The target was a barstar family protein from Burkholderia. Its binding site was mostly helical and combined acidic side chains with aromatic and aliphatic ones. The binder was a nanobody, numbered here sequentially along its chain.

Target sequence: MIESTEAKHIAEECGHGDWLIIFLPAGIASKDQLFDAVRSTCPLVPPLYSNRSWDALADSLWSGLSEVEQERIAIFWPNAGRMKVLEPEAFSIVTDILIDLCASLADSNVTASRAKTLLIFQTSS

Starting nanobody: QVQLVETGGGLVQPGGSLKLSCAASGSTVTKYRMGWYRQAPGKQRELVATMFRGGSGASEDSVKGRFTISRDNAKNTVYLQMNSLKPEDTAVYYCNARVYRLPEYNYWGQGTQVTVSS

Structure prediction before any mutation:
Amino acid sequence: MIESTEAKHIAEECGHGDWLIIFLPAGIASKDQLFDAVRSTCPLVPPLYSNRSWDALADSLWSGLSEVEQERIAIFWPNAGRMKVLEPEAFSIVTDILIDLCASLADSNVTASRAKTLLIFQTSS
Amino acid sequence: QVQLVETGGGLVQPGGSLKLSCAASGSTVTKYRMGWYRQAPGKQRELVATMFRGGSGASEDSVKGRFTISRDNAKNTVYLQMNSLKPEDTAVYYCNARVYRLPEYNYWGQGTQVTVSS
């Protein structure tokens, strides 16, 4: 987890390159809010119509991110510590999903040599 | 190649409990997103529970509160604890190991029958 000021600087640096930059809304505190945030800010293929399945979130987000034109993607999650405190099990699950997405999107075999660099920034505020 | 072997299925009365085991060989379970699926006669196979690589488990809403997935890294085994079993839980239960949408890293066990009937 990084400081809000450092996250802002990194986002400005990404904005000068060929990055897709995604800001999750502030105040995510629950599984439902996390699903709503991803639905409103991230590419999803197919779209998610319910908040029931972490597996469906992982699959839809991977497919959506794999299809964007940019080779580099940054997702900023402001005040991620809020969800870590309020719903620690859900926070652990989504964090594991995001780590797995970073690894699998970087795999040249899976992406048919169209690998993506995915960076996740969880900020203190 | 990963081989998955499910055990622990059987006949149980409504309200009873079973614990399914999925023993893996050929690789370690921590490299994979592990899952339990079930398929009732005439129905599509459906996800029941997921164990993510980092060790977090999640059960689907239809069984939340009754089924719990767990992992024992030392035994290279994933479990499904099934409590408060109902007749609608009757199905063949399958273990799955996968690395996301990577076809060459998507392995299934043979399945184990769970029958809940009085």

All structures and outcomes below were computed predictions, and none was measured in an experiment. Each variant was made from the baseline, the best design up to that point, and compared with it. Residues belong to the nanobody unless marked as the target's.

## Variant 1: R33->I

R33 in CDR1 formed salt bridges with target D55 and D59. With isoleucine there, the variant ranked far lower and could not be placed reliably on the target. The acidic pair probably needed a positively charged partner.

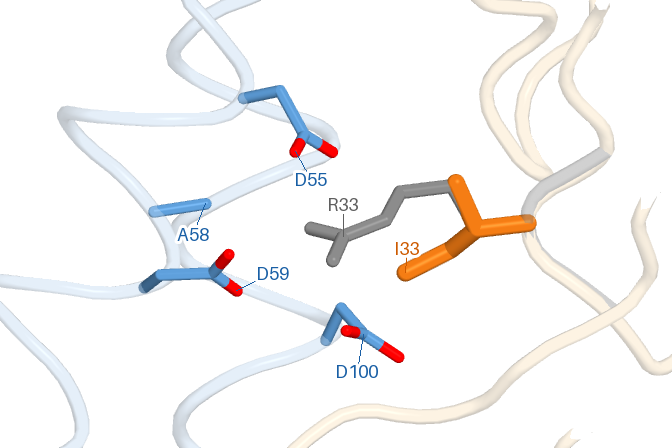
R33->I overlaid on the earlier pose near target D55 and D59, with the old side chain gray, the new one orange and target residues blue. Only one of the repeated predictions is pictured each time, with dashes for its possible hydrogen bonds; the discussion ignores those that don't recur across predictions.

## Variant 2: F52->L + G55->L

In CDR2, F52 rested against target W54, I93 and I97, while G55 grazed target D96. The predicted effect was strongly negative, leaving no dependable binding mode. Leucine may have filled the hydrophobic patch poorly or crowded the loop at position 55, but the replacements were not tested separately.

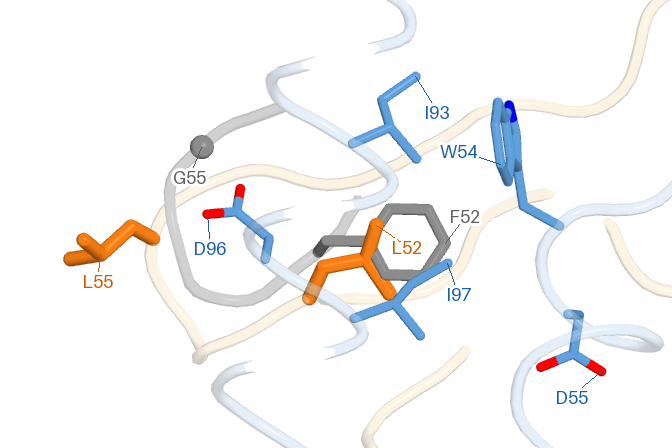
F52->L + G55->L near target W54, I93, D96 and I97.

## Variant 3: G54->R + S56->R

G54 in CDR2 lay at the edge of target D96, and S56 hydrogen-bonded to target S92 and D96 while touching target I93. Predicted binding became much weaker, with no clear orientation. Two long side chains may have been too bulky here, despite the nearby negative charge.

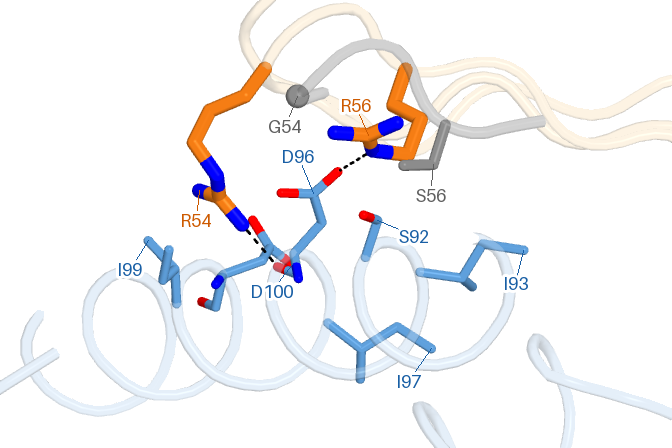
G54->R + S56->R near target S92, I93 and D96.

## Variant 4: R53->W

R53 in CDR2 lay against target D100 in a salt bridge. The tryptophan variant ranked higher and became the baseline. W53 covered target I97 and D100, and its backbone hydrogen-bonded to target D96. Among other shifts, T50 gained a hydrogen bond to target D55 and R98 lost its salt bridge to target D59. The added contacts apparently outweighed the lost charge pairs.

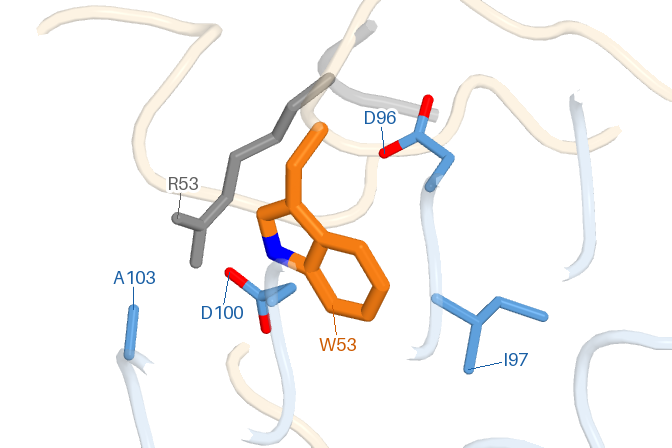
R53->W near target D96, I97 and D100.

## Variant 5: R33->N + Y100->L

R33 paired with target D55 and D59. Y100 in CDR3 sat against target A58, W62 and L101 and hydrogen-bonded to target D100. Together the replacements were predicted to destabilize the complex severely, and no reliable arrangement emerged. Losing the charge, the phenol ring or both could have been responsible.

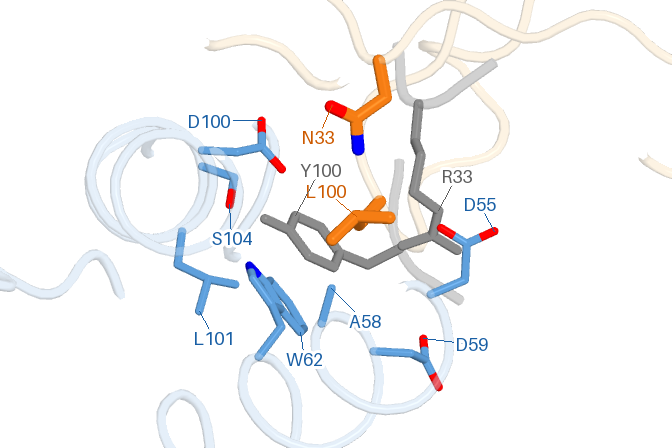
R33->N + Y100->L near target D55, D59, W62 and D100.

## Variant 6: R98->K

R98 in CDR3 had no persistent target contact in this baseline. Lysine was predicted to be helpful and was carried forward alongside W53. It made no lasting contact either, so the contacts did not explain the gain.

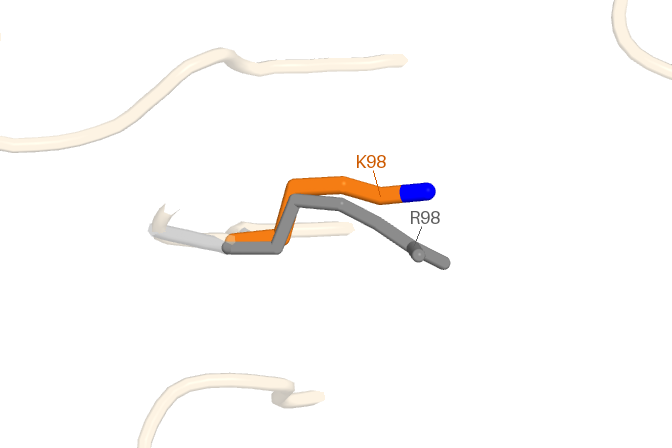
R98->K, with no target residue close enough to draw.

## Variant 7: Y100->F

Y100 nestled among target A58, W62, D100, L101 and S104, hydrogen-bonding to that aspartate. Removing its hydroxyl made predicted binding much weaker. Phenylalanine kept the packing but lost the hydrogen bond, suggesting that this bond mattered greatly. Elsewhere, T50 and F52 lost contacts, and new salt bridges from K98 to target D55 and D59 did not compensate.

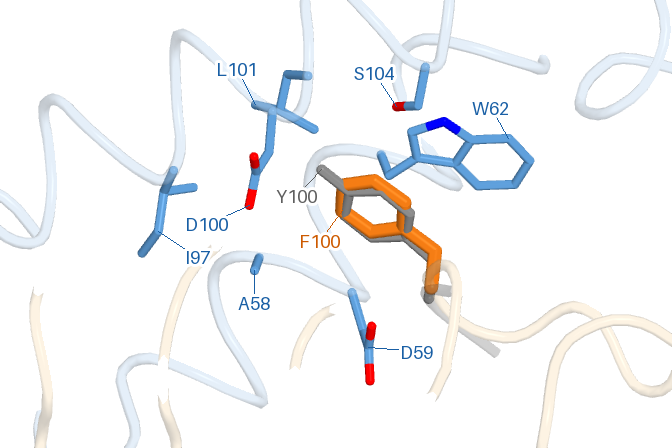
Y100->F near target W62, D100 and L101.

## Variant 8: Y100->A

The same tyrosine, with its broad packing and bond to target D100, was cut back to alanine. This variant ranked far below the baseline. A100 reached only target W62, and the surrounding shifts matched those seen with phenylalanine. Both results pointed to a need for the hydroxyl, presumably positioned by the ring.

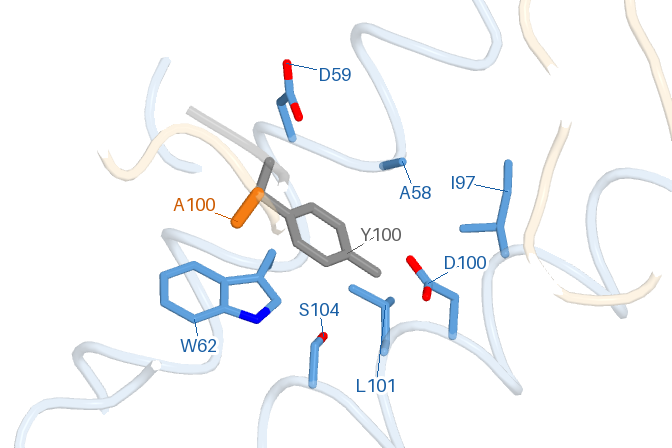
Y100->A near target A58, W62 and D100.

## Variant 9: L102->N

L102 in CDR3 leaned on target W62 and V110. The predicted effect of asparagine was negative. It held no stable contact, probably because a polar amide suited this hydrophobic surface poorly.

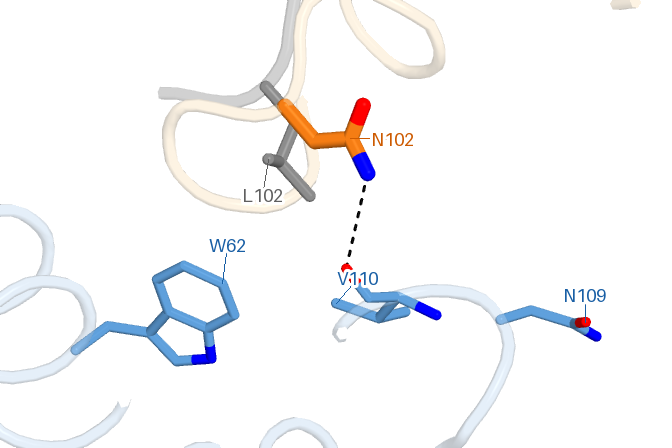
L102->N near target W62, N109 and V110.

## Variant 10: R101->S

R101 in CDR3 lay along target D59 and formed a salt bridge with it. The serine variant ranked lower. S101 scarcely reached the aspartate, so lost packing, lost charge or both might have accounted for the drop.

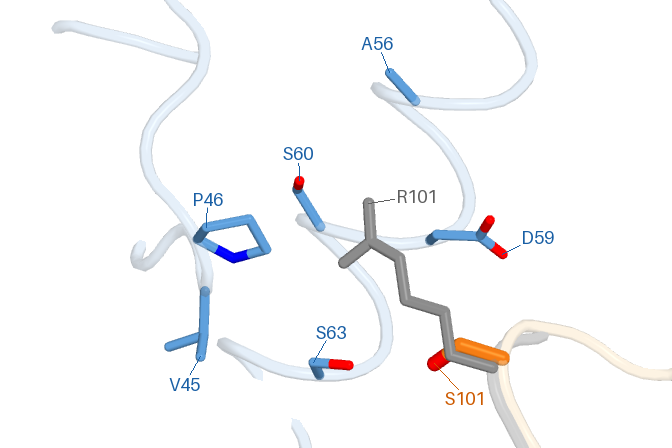
R101->S near target D59 and S63.

## Variant 11: W53->F + Y105->F

W53 covered target I97 and D100, whereas Y105 in CDR3 only brushed target N109. The pair was predicted to be very harmful. F53 retained contact with target D100 alone, F105 remained peripheral, and T50 lost its bond to target D55. Reduced packing at position 53 was a possible cause, though neither replacement was isolated.

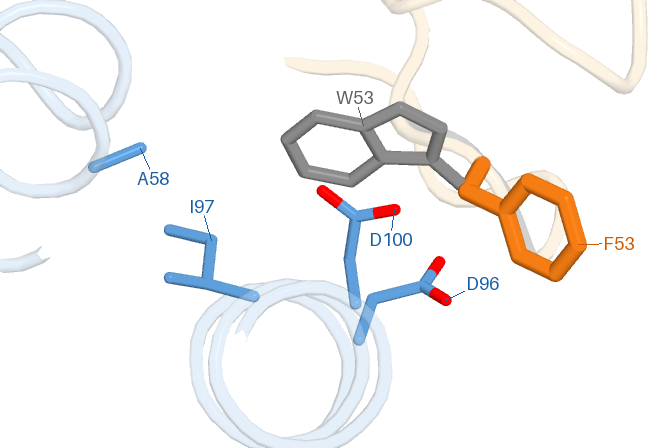
W53->F near target I97 and D100.

## Variant 12: R101->N

Asparagine took the place of R101, which had packed and paired with target D59. The replacement was predicted to be harmless, ranking about level, and the baseline kept arginine. N101 still lay against the aspartate without a salt bridge. Set beside serine, this suggested that reaching the target mattered more here than charge.

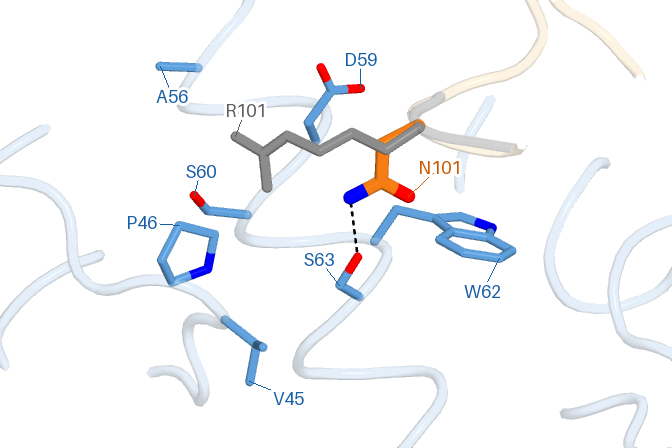
R101->N near target D59, W62 and S63.

## Variant 13: W53->T + S56->T

W53 rested on target I97 and D100. S56 touched target I93 and hydrogen-bonded to target D96 and the backbone of target S92. With both threonines, predicted binding was much stronger, and this variant became the baseline.

T53 hydrogen-bonded to target D100, while T56 kept the bonds to target D96 and now simply touched target S92. K98 gained salt bridges to target D55 and D59 as T50 lost its contacts. A short hydrogen-bond donor at position 53 plausibly suited the aspartate, but this variant alone could not divide the credit.

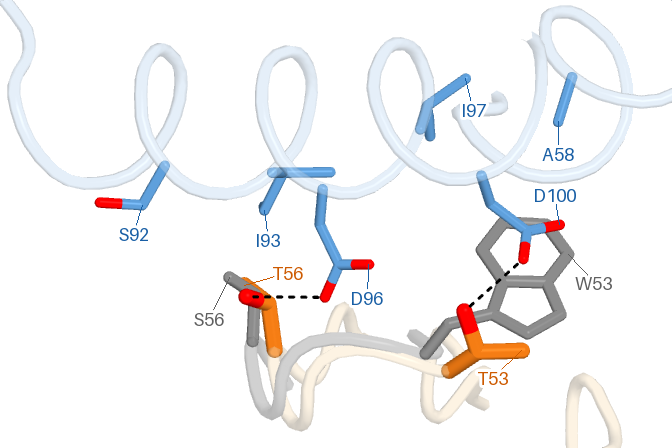
W53->T + S56->T near target S92, D96 and D100.

## Variant 14: T56->S

T56, which touched target S92 and I93 and bonded to target D96, was returned to serine. Predicted binding was essentially unchanged, and T56 stayed in the baseline. Serine preserved the bonds to target D96 and regained the one to the backbone of target S92. Since either residue served, the preceding gain was probably due mainly to T53.

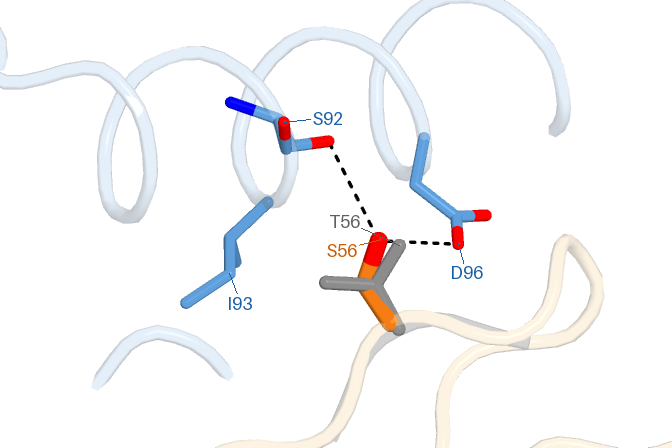
T56->S near target S92, I93 and D96.

## Variant 15: G54->R + Y105->S

The backbone of G54 now hydrogen-bonded to target D96, and Y105 still only skimmed target N109. The variant ranked far lower, with no trustworthy placement. Both variants containing R54 had fared this way, hinting that the loop needed glycine's small size or flexibility, although each carried a second replacement.

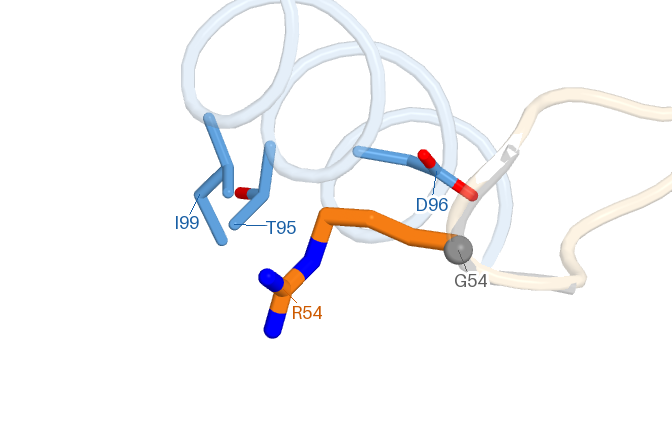
G54->R overlaid on the earlier pose near target T95, D96 and I99.

## Variant 16: T56->V + G57->Y

T56 bonded to target D96 and touched target S92 and I93, while its CDR2 neighbor G57 hardly met target I93. The predicted effect was strongly negative. Valine still contacted target I93 and D96 but made no hydrogen bonds, G55 lost its backbone bond to target D96, and Y57 added little contact. The lost bonds offered a likely explanation, though tyrosine might also have distorted the loop.

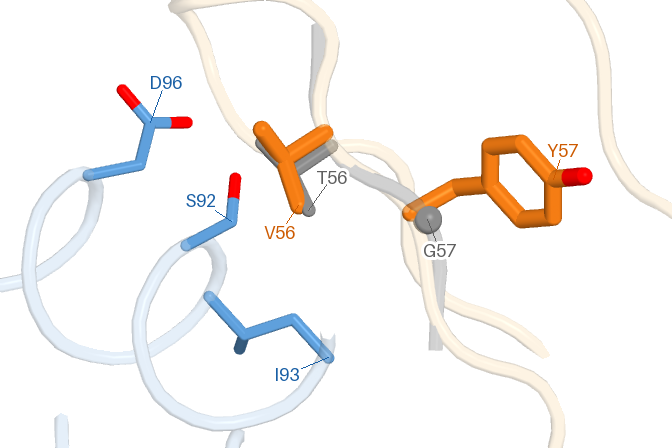
T56->V + G57->Y near target S92, I93 and D96.

## Variant 17: F52->R

F52 sat against target W54, I93, D96 and I97. Arginine was predicted to destabilize the complex greatly, and no convincing binding mode remained. Placing a charge on this largely hydrophobic patch was probably costly.

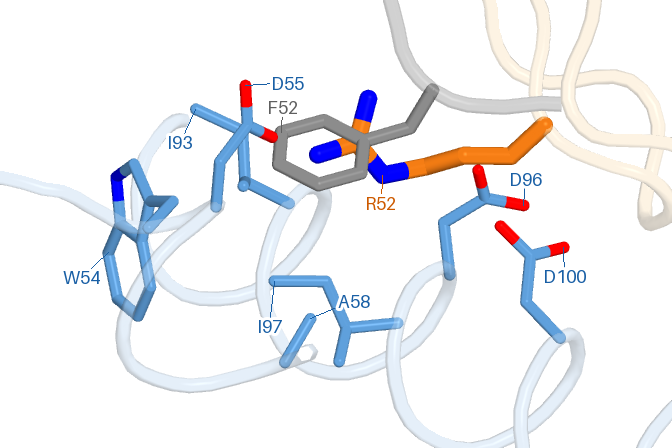
F52->R near target W54, I93, D96 and I97.

## The resulting design

The best design was variant 13, which ranked far higher than the start and had a confidently predicted interface. Its net replacements were R53->T + S56->T + R98->K.

Final nanobody: QVQLVETGGGLVQPGGSLKLSCAASGSTVTKYRMGWYRQAPGKQRELVATMFTGGTGASEDSVKGRFTISRDNAKNTVYLQMNSLKPEDTAVYYCNAKVYRLPEYNYWGQGTQVTVSS

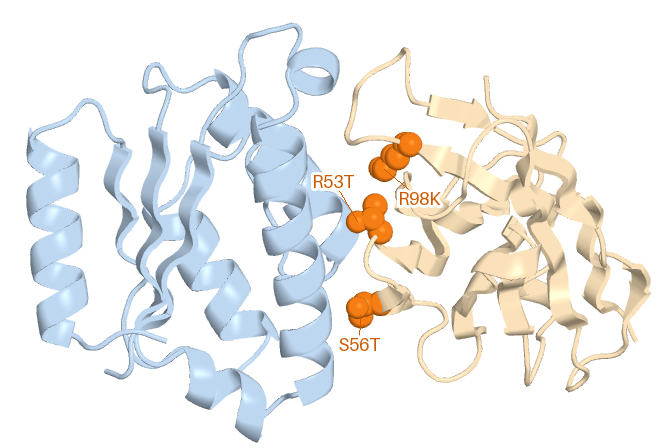
The final complex, with the target pale blue, the nanobody pale orange and side chains differing from the start as orange spheres.

## What the predictions favored

The predictions favored suitable partners for the target's aspartates. Target D55 and D59 called for a positive side chain at position 33. Lysine was preferred to arginine at 98, although its salt bridges also appeared in lower-ranked variants. Target D100 was best served by the hydroxyls of T53 and Y100, and target D96 by the backbones of G54 and G55 with serine or threonine at 56.

Around these polar contacts, the predictions favored aromatic F52 against target W54, I93 and I97, the Y100 ring against target W62 and L101, and hydrophobic L102 against target W62 and V110. Position 101 accepted arginine or asparagine, both long enough to lie against target D59.

The changes to avoid were removing the charge at 33 or the hydroxyl at 100, introducing charge at 52 or polarity at 102, and shortening 101 to serine. Bulky replacements for the CDR2 glycines also looked unfavorable, though that evidence came only from paired changes.